# Editing a minibinder against a Pvc16 domain protein

The target is a Pvc16 N-terminal domain-containing protein from Bacteroidales.

Target sequence: MIRKILTYYAGRLDEYLGRTHRQPEGLAMVGLIGTAAEETPNKLVVSLVNLEKEATGDSVYMRSTSGNYAGTLAPLLLNMHIMLAAVYESKRYADSLSVLSDTLEFIQSMPRFETEGHRYTVELVPMSTMDLHNIWTTMGGQYHPSVICKVRGLVIDSGTLVSGSTAAQGNEVSV

Starting binder sequence: SAEAEALVAILVALIRRTAEVERTGGPGAEAELRALNRMRTFYAIQLLRVEFEDEEREEAEEANS

Predicted complex (target, then binder):
Amino acid sequence: MIRKILTYYAGRLDEYLGRTHRQPEGLAMVGLIGTAAEETPNKLVVSLVNLEKEATGDSVYMRSTSGNYAGTLAPLLLNMHIMLAAVYESKRYADSLSVLSDTLEFIQSMPRFETEGHRYTVELVPMSTMDLHNIWTTMGGQYHPSVICKVRGLVIDSGTLVSGSTAAQGNEVSV
Amino acid sequence: SAEAEALVAILVALIRRTAEVERTGGPGAEAELRALNRMRTFYAIQLLRVEFEDEEREEAEEANS
């Protein structure tokens, strides 16, 4: 479940920010952004903004081993694109930049994590000005200082979300 | 939930279409890839929203049981 993965990551970020800002908790959360958000939380918000196929084609078995691709496809290795946005009131803009700067430091300090027995990697994604505008426009909200990360390790097997280690075994069998 | 499962199915279809357009290319591929990217963004945001709503419903049901 995506929410649980992001909740773990945001919890680790919250601990990091708490030490840096001498505030023990409440600096990061998983949340919705843009018009879906009810109020400005004055926190670093972690949100899902895209899913894409991982660039390697290793998870795609063509019909070379099995002729049954309809409805029961080979597992897809997915990358999550997450936004880490410092969603602060405009009068606290300097605070938002400080928190985002520390968030960038955190991203580099923990490029891998494990939760519920499954491993994920996180990397900062270079984002064009146009792509960032498109994300905020789709959400319909005011822009806030933000970065995009790619999280690898998510798998979809037979139309259900699973972790990568589980999916690798079940889809090599021919009928 | 049924809503979350439907959103995953939509996203999988969009992801597969994106990969097909990238392989084939041709005139209009760049514009289609931009449209597919916007659609994946929209449905990814909805998926997270539905996961929050599902969690709230489950918590309410446990409180009432």

Every structure and binding effect described here was computed, and none was measured.

## 1. R40W

The first mutant put tryptophan in place of R40, a residue on the binder's second helix that hydrogen-bonded to target N50 and the backbone of target L51. Predicted binding was greatly reduced, and the starting sequence remained the working design. The mutant could not be placed reliably on the target, perhaps because a rigid ring did not fit where flexible arginine had.

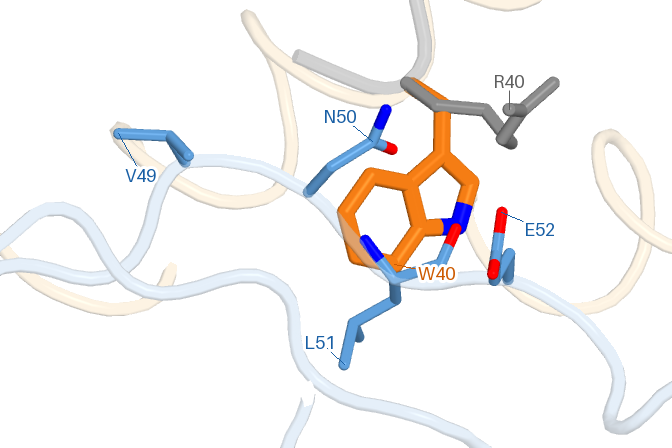
R40W overlaid on the earlier pose, with the old side chain gray, the new one orange, and target V49, N50, L51 and E52 blue. Only one of the repeated predictions is pictured each time, with dashes for its possible hydrogen bonds; some don't hold up in repeat predictions, and the text doesn't count them.

## 2. T41I

Binder T41, which hydrogen-bonded to the target's V49 backbone and rested against its T138, became isoleucine. This improved predicted binding, and the edit was kept. I41 contacted target N50, N134 and I135, while binder N37 gained a hydrogen bond to target D131. A larger nonpolar side chain probably filled the space between the target's strand and helix better.

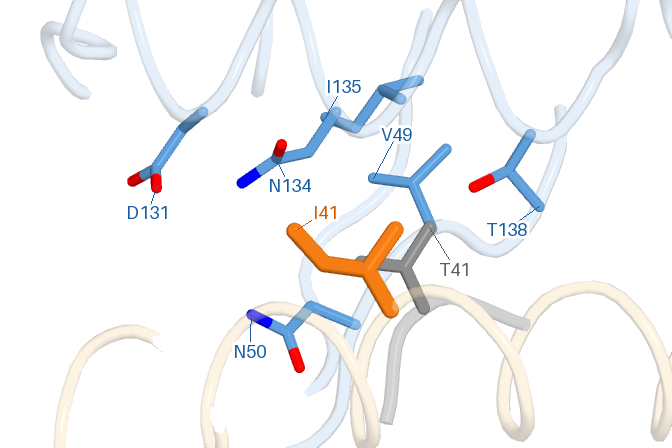
T41I among target V49, N50, D131, N134, I135 and T138.

## 3. A44S

A hydroxyl was added to binder A44, which lay against target strand residues L48 and N50. Predicted binding was essentially unchanged, so alanine stayed. Serine kept those contacts and hydrogen-bonded to the target's L51 backbone, a gain possibly offset by the cost of taking its hydroxyl out of water.

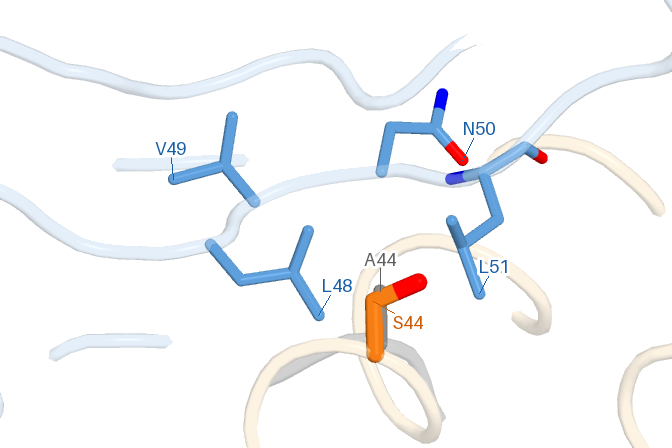
A44S beside target L48, V49, N50 and L51.

## 4. N37Y

Tyrosine replaced binder N37, a hydrogen-bond partner of target N50 and D131. With predicted binding reduced, the edit was dropped. Y37 only grazed target N50, D131 and N134, and packing shifted at binder I15, I41 and I45. The short amide seems better matched to this polar patch than a bulky ring.

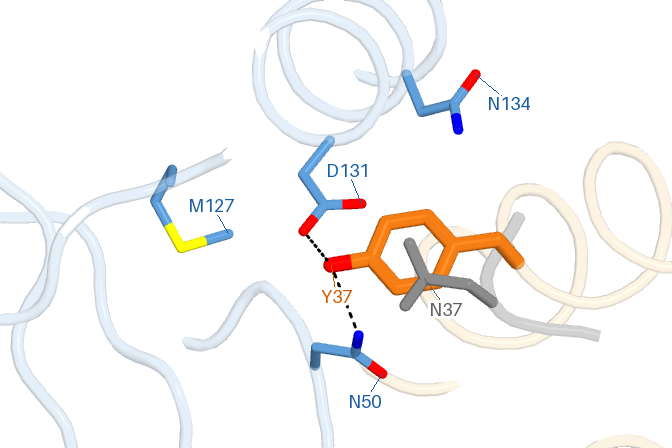
N37Y near target N50, M127, D131 and N134.

## 5. F52L

Farther along the second helix, binder F52 lay against target V30, G31 and L32 and was changed to leucine. Predicted binding improved, and L52 joined the working design. It retained target G31 and L32 but exchanged V30 for R3. The smaller side chain may have settled more easily against this loop.

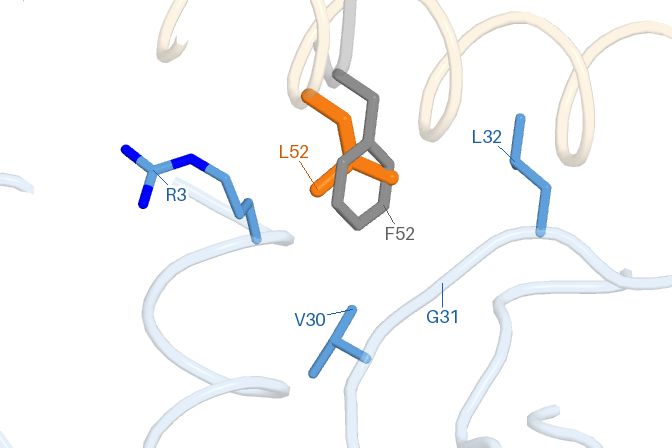
F52L with target R3, V30, G31 and L32.

## 6. R40M

Methionine was tried at binder R40, which still hydrogen-bonded to the target's N50 and L51 backbone. The edit reduced predicted binding and was discarded. M40 touched target L51 without those bonds, and binder I15 lost its own contact with that residue. Since a flexible replacement also fell short, arginine's polar tip probably mattered.

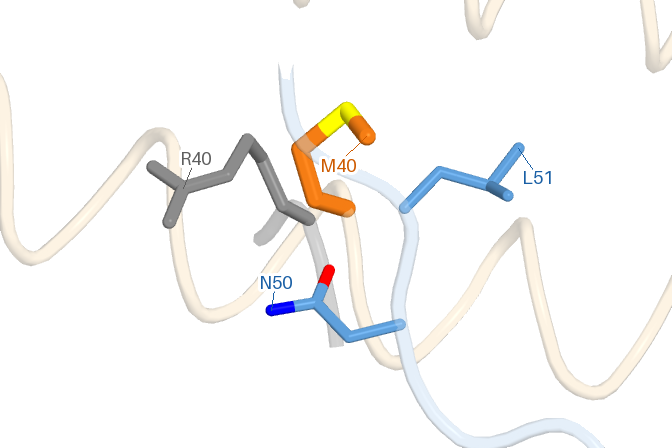
R40M next to target N50 and L51.

## 7. E55D

Binder E55, which formed a salt bridge with target R3, was shortened to aspartate. Predicted binding stayed about level, and glutamate was retained. D55 made the same salt bridge, suggesting that the pairing tolerated either length of acid.

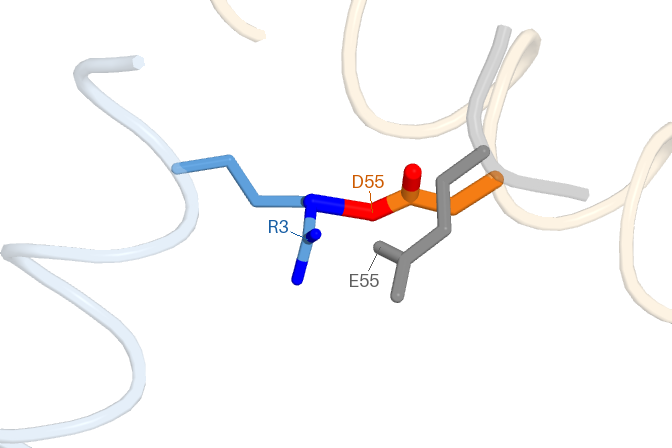
E55D facing target R3.

## 8. A4R and A44S

This mutant combined arginine at binder A4, a first-helix position with no lasting target contact, and serine at binder A44, which touched target L48 and N50. Together they improved predicted binding, and both were carried forward. R4 merely brushed target M1, S44 hydrogen-bonded to the target's L51 backbone, and binder E51 gained packing against target I2. A44S had been neutral in an earlier background and A4R was not tried alone, so neither can take sole credit.

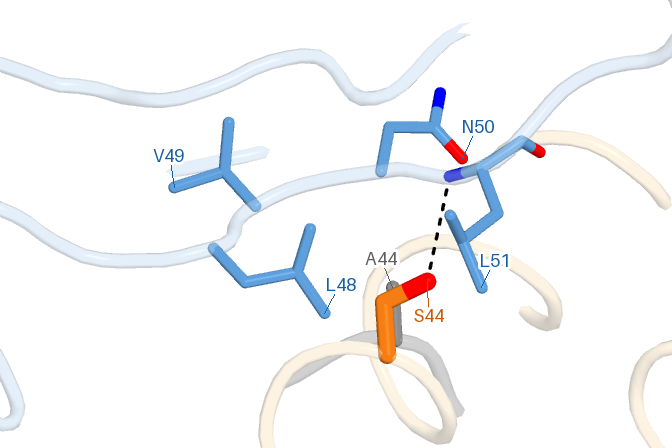
The A44S edit beside target L48, V49, N50 and L51.

## 9. E51A and E55R

Two binder acids changed together. E51, hydrogen-bonded to the backbone of target M1, I2 and R3, became alanine, while E55, paired with target R3, became arginine. A large reduction in predicted binding followed, and both glutamates stayed. No dependable bound arrangement emerged. Alanine cannot make those side-chain bonds, and arginine would likely repel target R3, but the effects could not be separated.

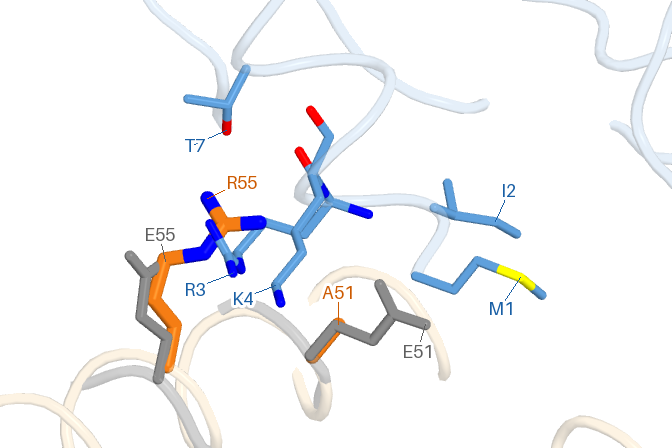
E51A and E55R overlaid on the earlier pose, near target M1, I2, R3, K4 and T7.

## 10. S44L

Leucine replaced binder S44, which touched the target's L48 and N50 and bonded to its L51 backbone. Predicted binding fell sharply, so serine remained. The mutant's position on the target was too uncertain to assign contacts. Because alanine and serine both fitted here, leucine was probably too large for such a close approach to the strand.

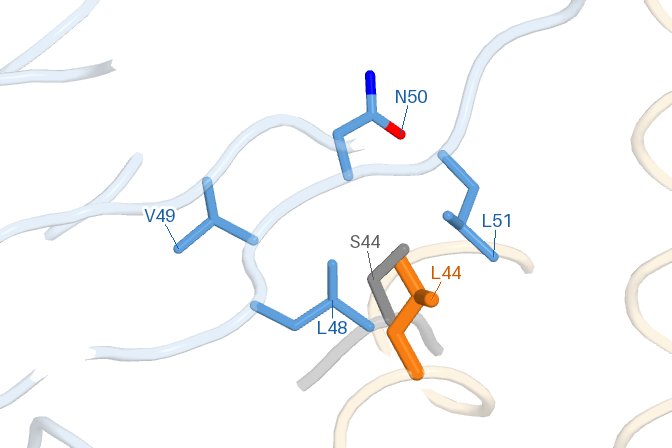
S44L with target L48, V49, N50 and L51.

## 11. I41T

Binder I41, now resting on target N50 and I135, was returned to threonine. The reversal reduced predicted binding and was not adopted. T41 recovered its bond to the target's V49 backbone and its contact with target T138, but gave up isoleucine's partners. As in the second mutant, nonpolar packing appeared to be worth more here than a hydrogen bond.

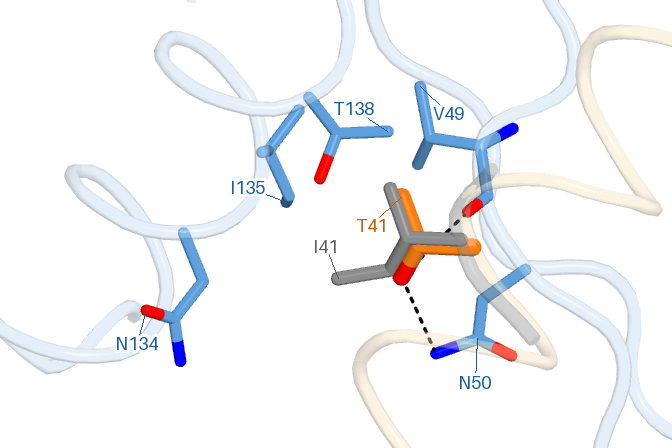
I41T among target V49, N50, N134, I135 and T138.

## 12. L48Y

Binder L48, nestled among target V30, L32, S47 and L48, became tyrosine. Predicted binding was reduced, and the working design kept leucine. Y48 touched target L6, G31, S47 and L48 and hydrogen-bonded to the backbones of target G31 and V46. Those bonds apparently did not repay the lost hydrophobic contact with target V30 and L32.

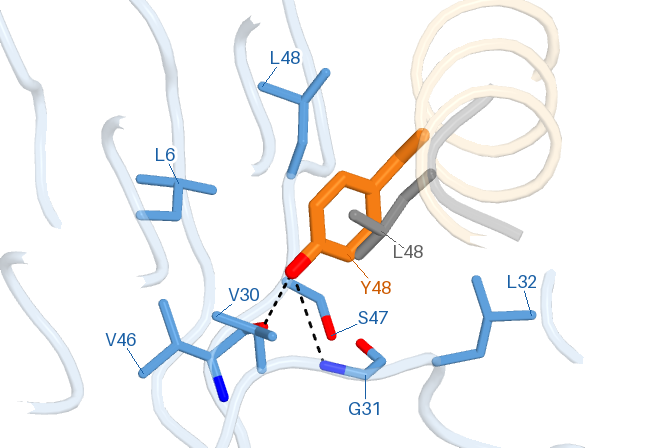
L48Y surrounded by target L6, V30, G31, L32, V46, S47 and L48.

## 13. I15S

On the first helix, serine replaced binder I15, which leaned on target L51, K53 and L78. The mutant showed greatly reduced predicted binding and was set aside. S15 touched target E52 and K53 and bonded to the latter's backbone, but reached neither leucine. Leaving that hydrophobic patch uncovered was the likely cost.

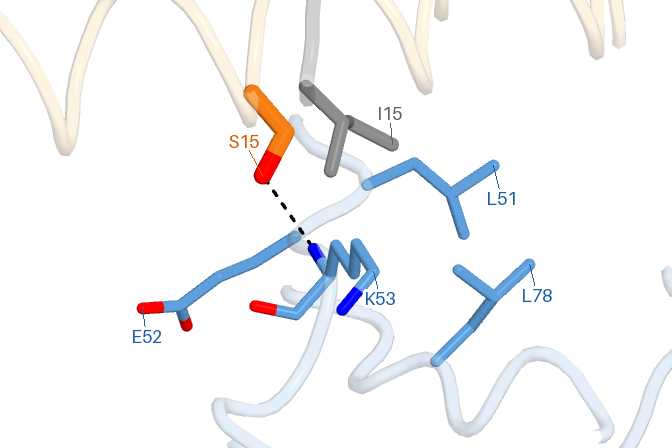
I15S near target L51, E52, K53 and L78.

## 14. R4S

Binder R4, in only faint contact with target M1, was changed to serine. This left predicted binding about the same, and arginine stayed. S4 had no consistent target partner, and binder E51 lost its bond to target M1 and its packing against target I2. Arginine thus seemed dispensable, leaving the eighth mutant's gain without a clear explanation.

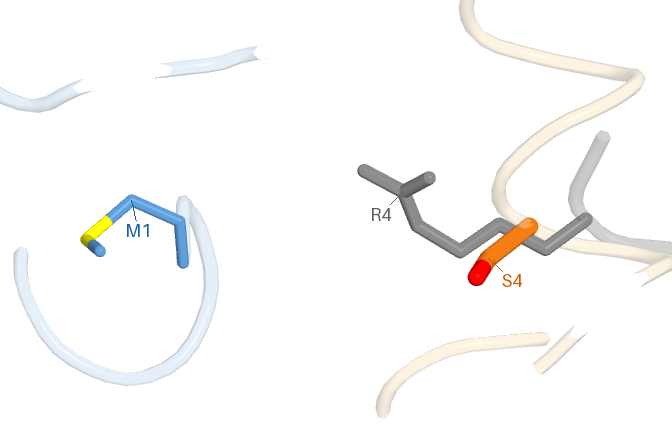
R4S with target M1.

## 15. I45Q

Glutamine replaced binder I45, which sat against target helix residues T138 and M139. Predicted binding hardly moved, so isoleucine was retained. Q45 still touched target M139 and hydrogen-bonded to the target's S47 and its I33 and L48 backbones, while binder S44 lost its bond to target L51. Gains and losses may have cancelled.

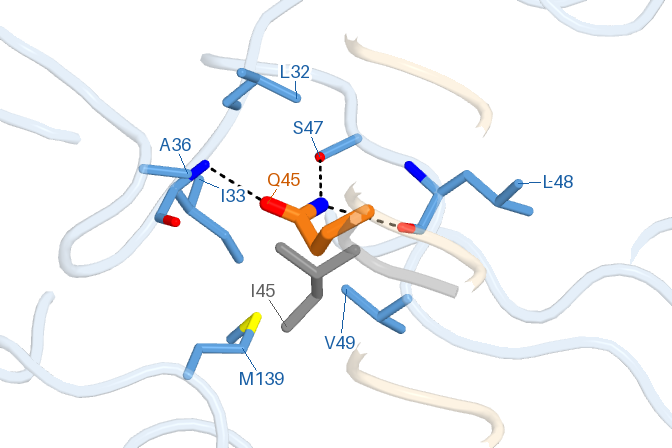
I45Q among target L32, I33, A36, S47, L48, V49 and M139.

## 16. L52F

Binder L52, in contact with target R3, G31 and L32, was changed back to phenylalanine. Predicted binding was strongly reduced, and leucine stayed. F52 kept those partners and added target V30. The direction agreed with the fifth mutant and might reflect crowding, but the contacts did not explain the size of the loss.

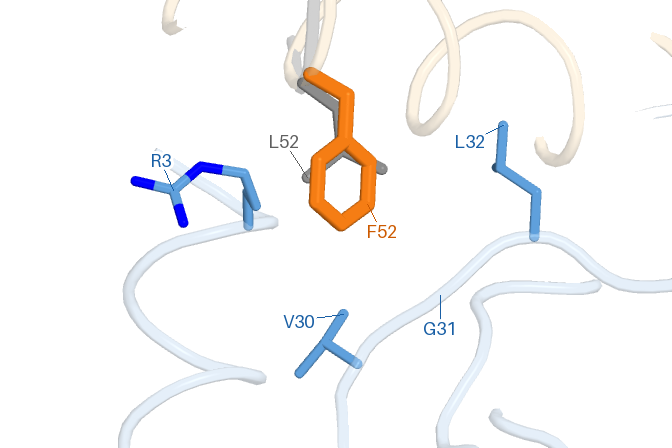
L52F beside target R3, V30, G31 and L32.

## The final design

The best design carried A4R, T41I, A44S and F52L. Its predicted binding was greatly improved over the start, and its interface was modelled with confidence.

Final binder sequence: SAEREALVAILVALIRRTAEVERTGGPGAEAELRALNRMRIFYSIQLLRVELEDEEREEAEEANS

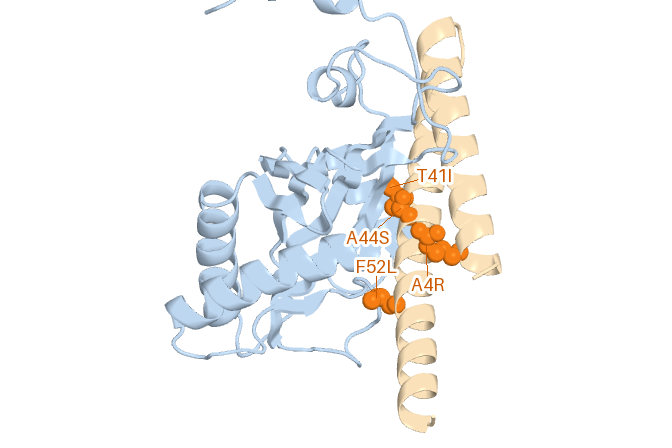
The final complex, with the target pale blue, the binder pale orange, and side chains that differ from the start as orange spheres.

## What this target wants from a binder

The predictions favor aliphatic side chains at four binder positions: I15 against target L51 and L78, I41 between target N50 and I135, and L48 and L52 around target L32. They favor polar partners nearby, with binder N37 bonding to target N50 and binder R40 to the target's L51 backbone. Acids at binder positions 51 and 55 suit the target's N-terminal backbone and R3, although their removal was tested only jointly.

Binder position 44 is best kept small, as alanine or serine. There is more freedom at positions 4 (arginine or serine), 45 (isoleucine or glutamine) and 55 (either acid).

The predictions disfavor the aromatic residues tried at binder positions 37, 40, 48 and 52, as well as methionine at 40, leucine at 44, and small polar residues at 15 or 41. At positions 15, 41 and 48, new hydrogen bonds to the target's backbone did not appear to compensate for lost hydrophobic packing.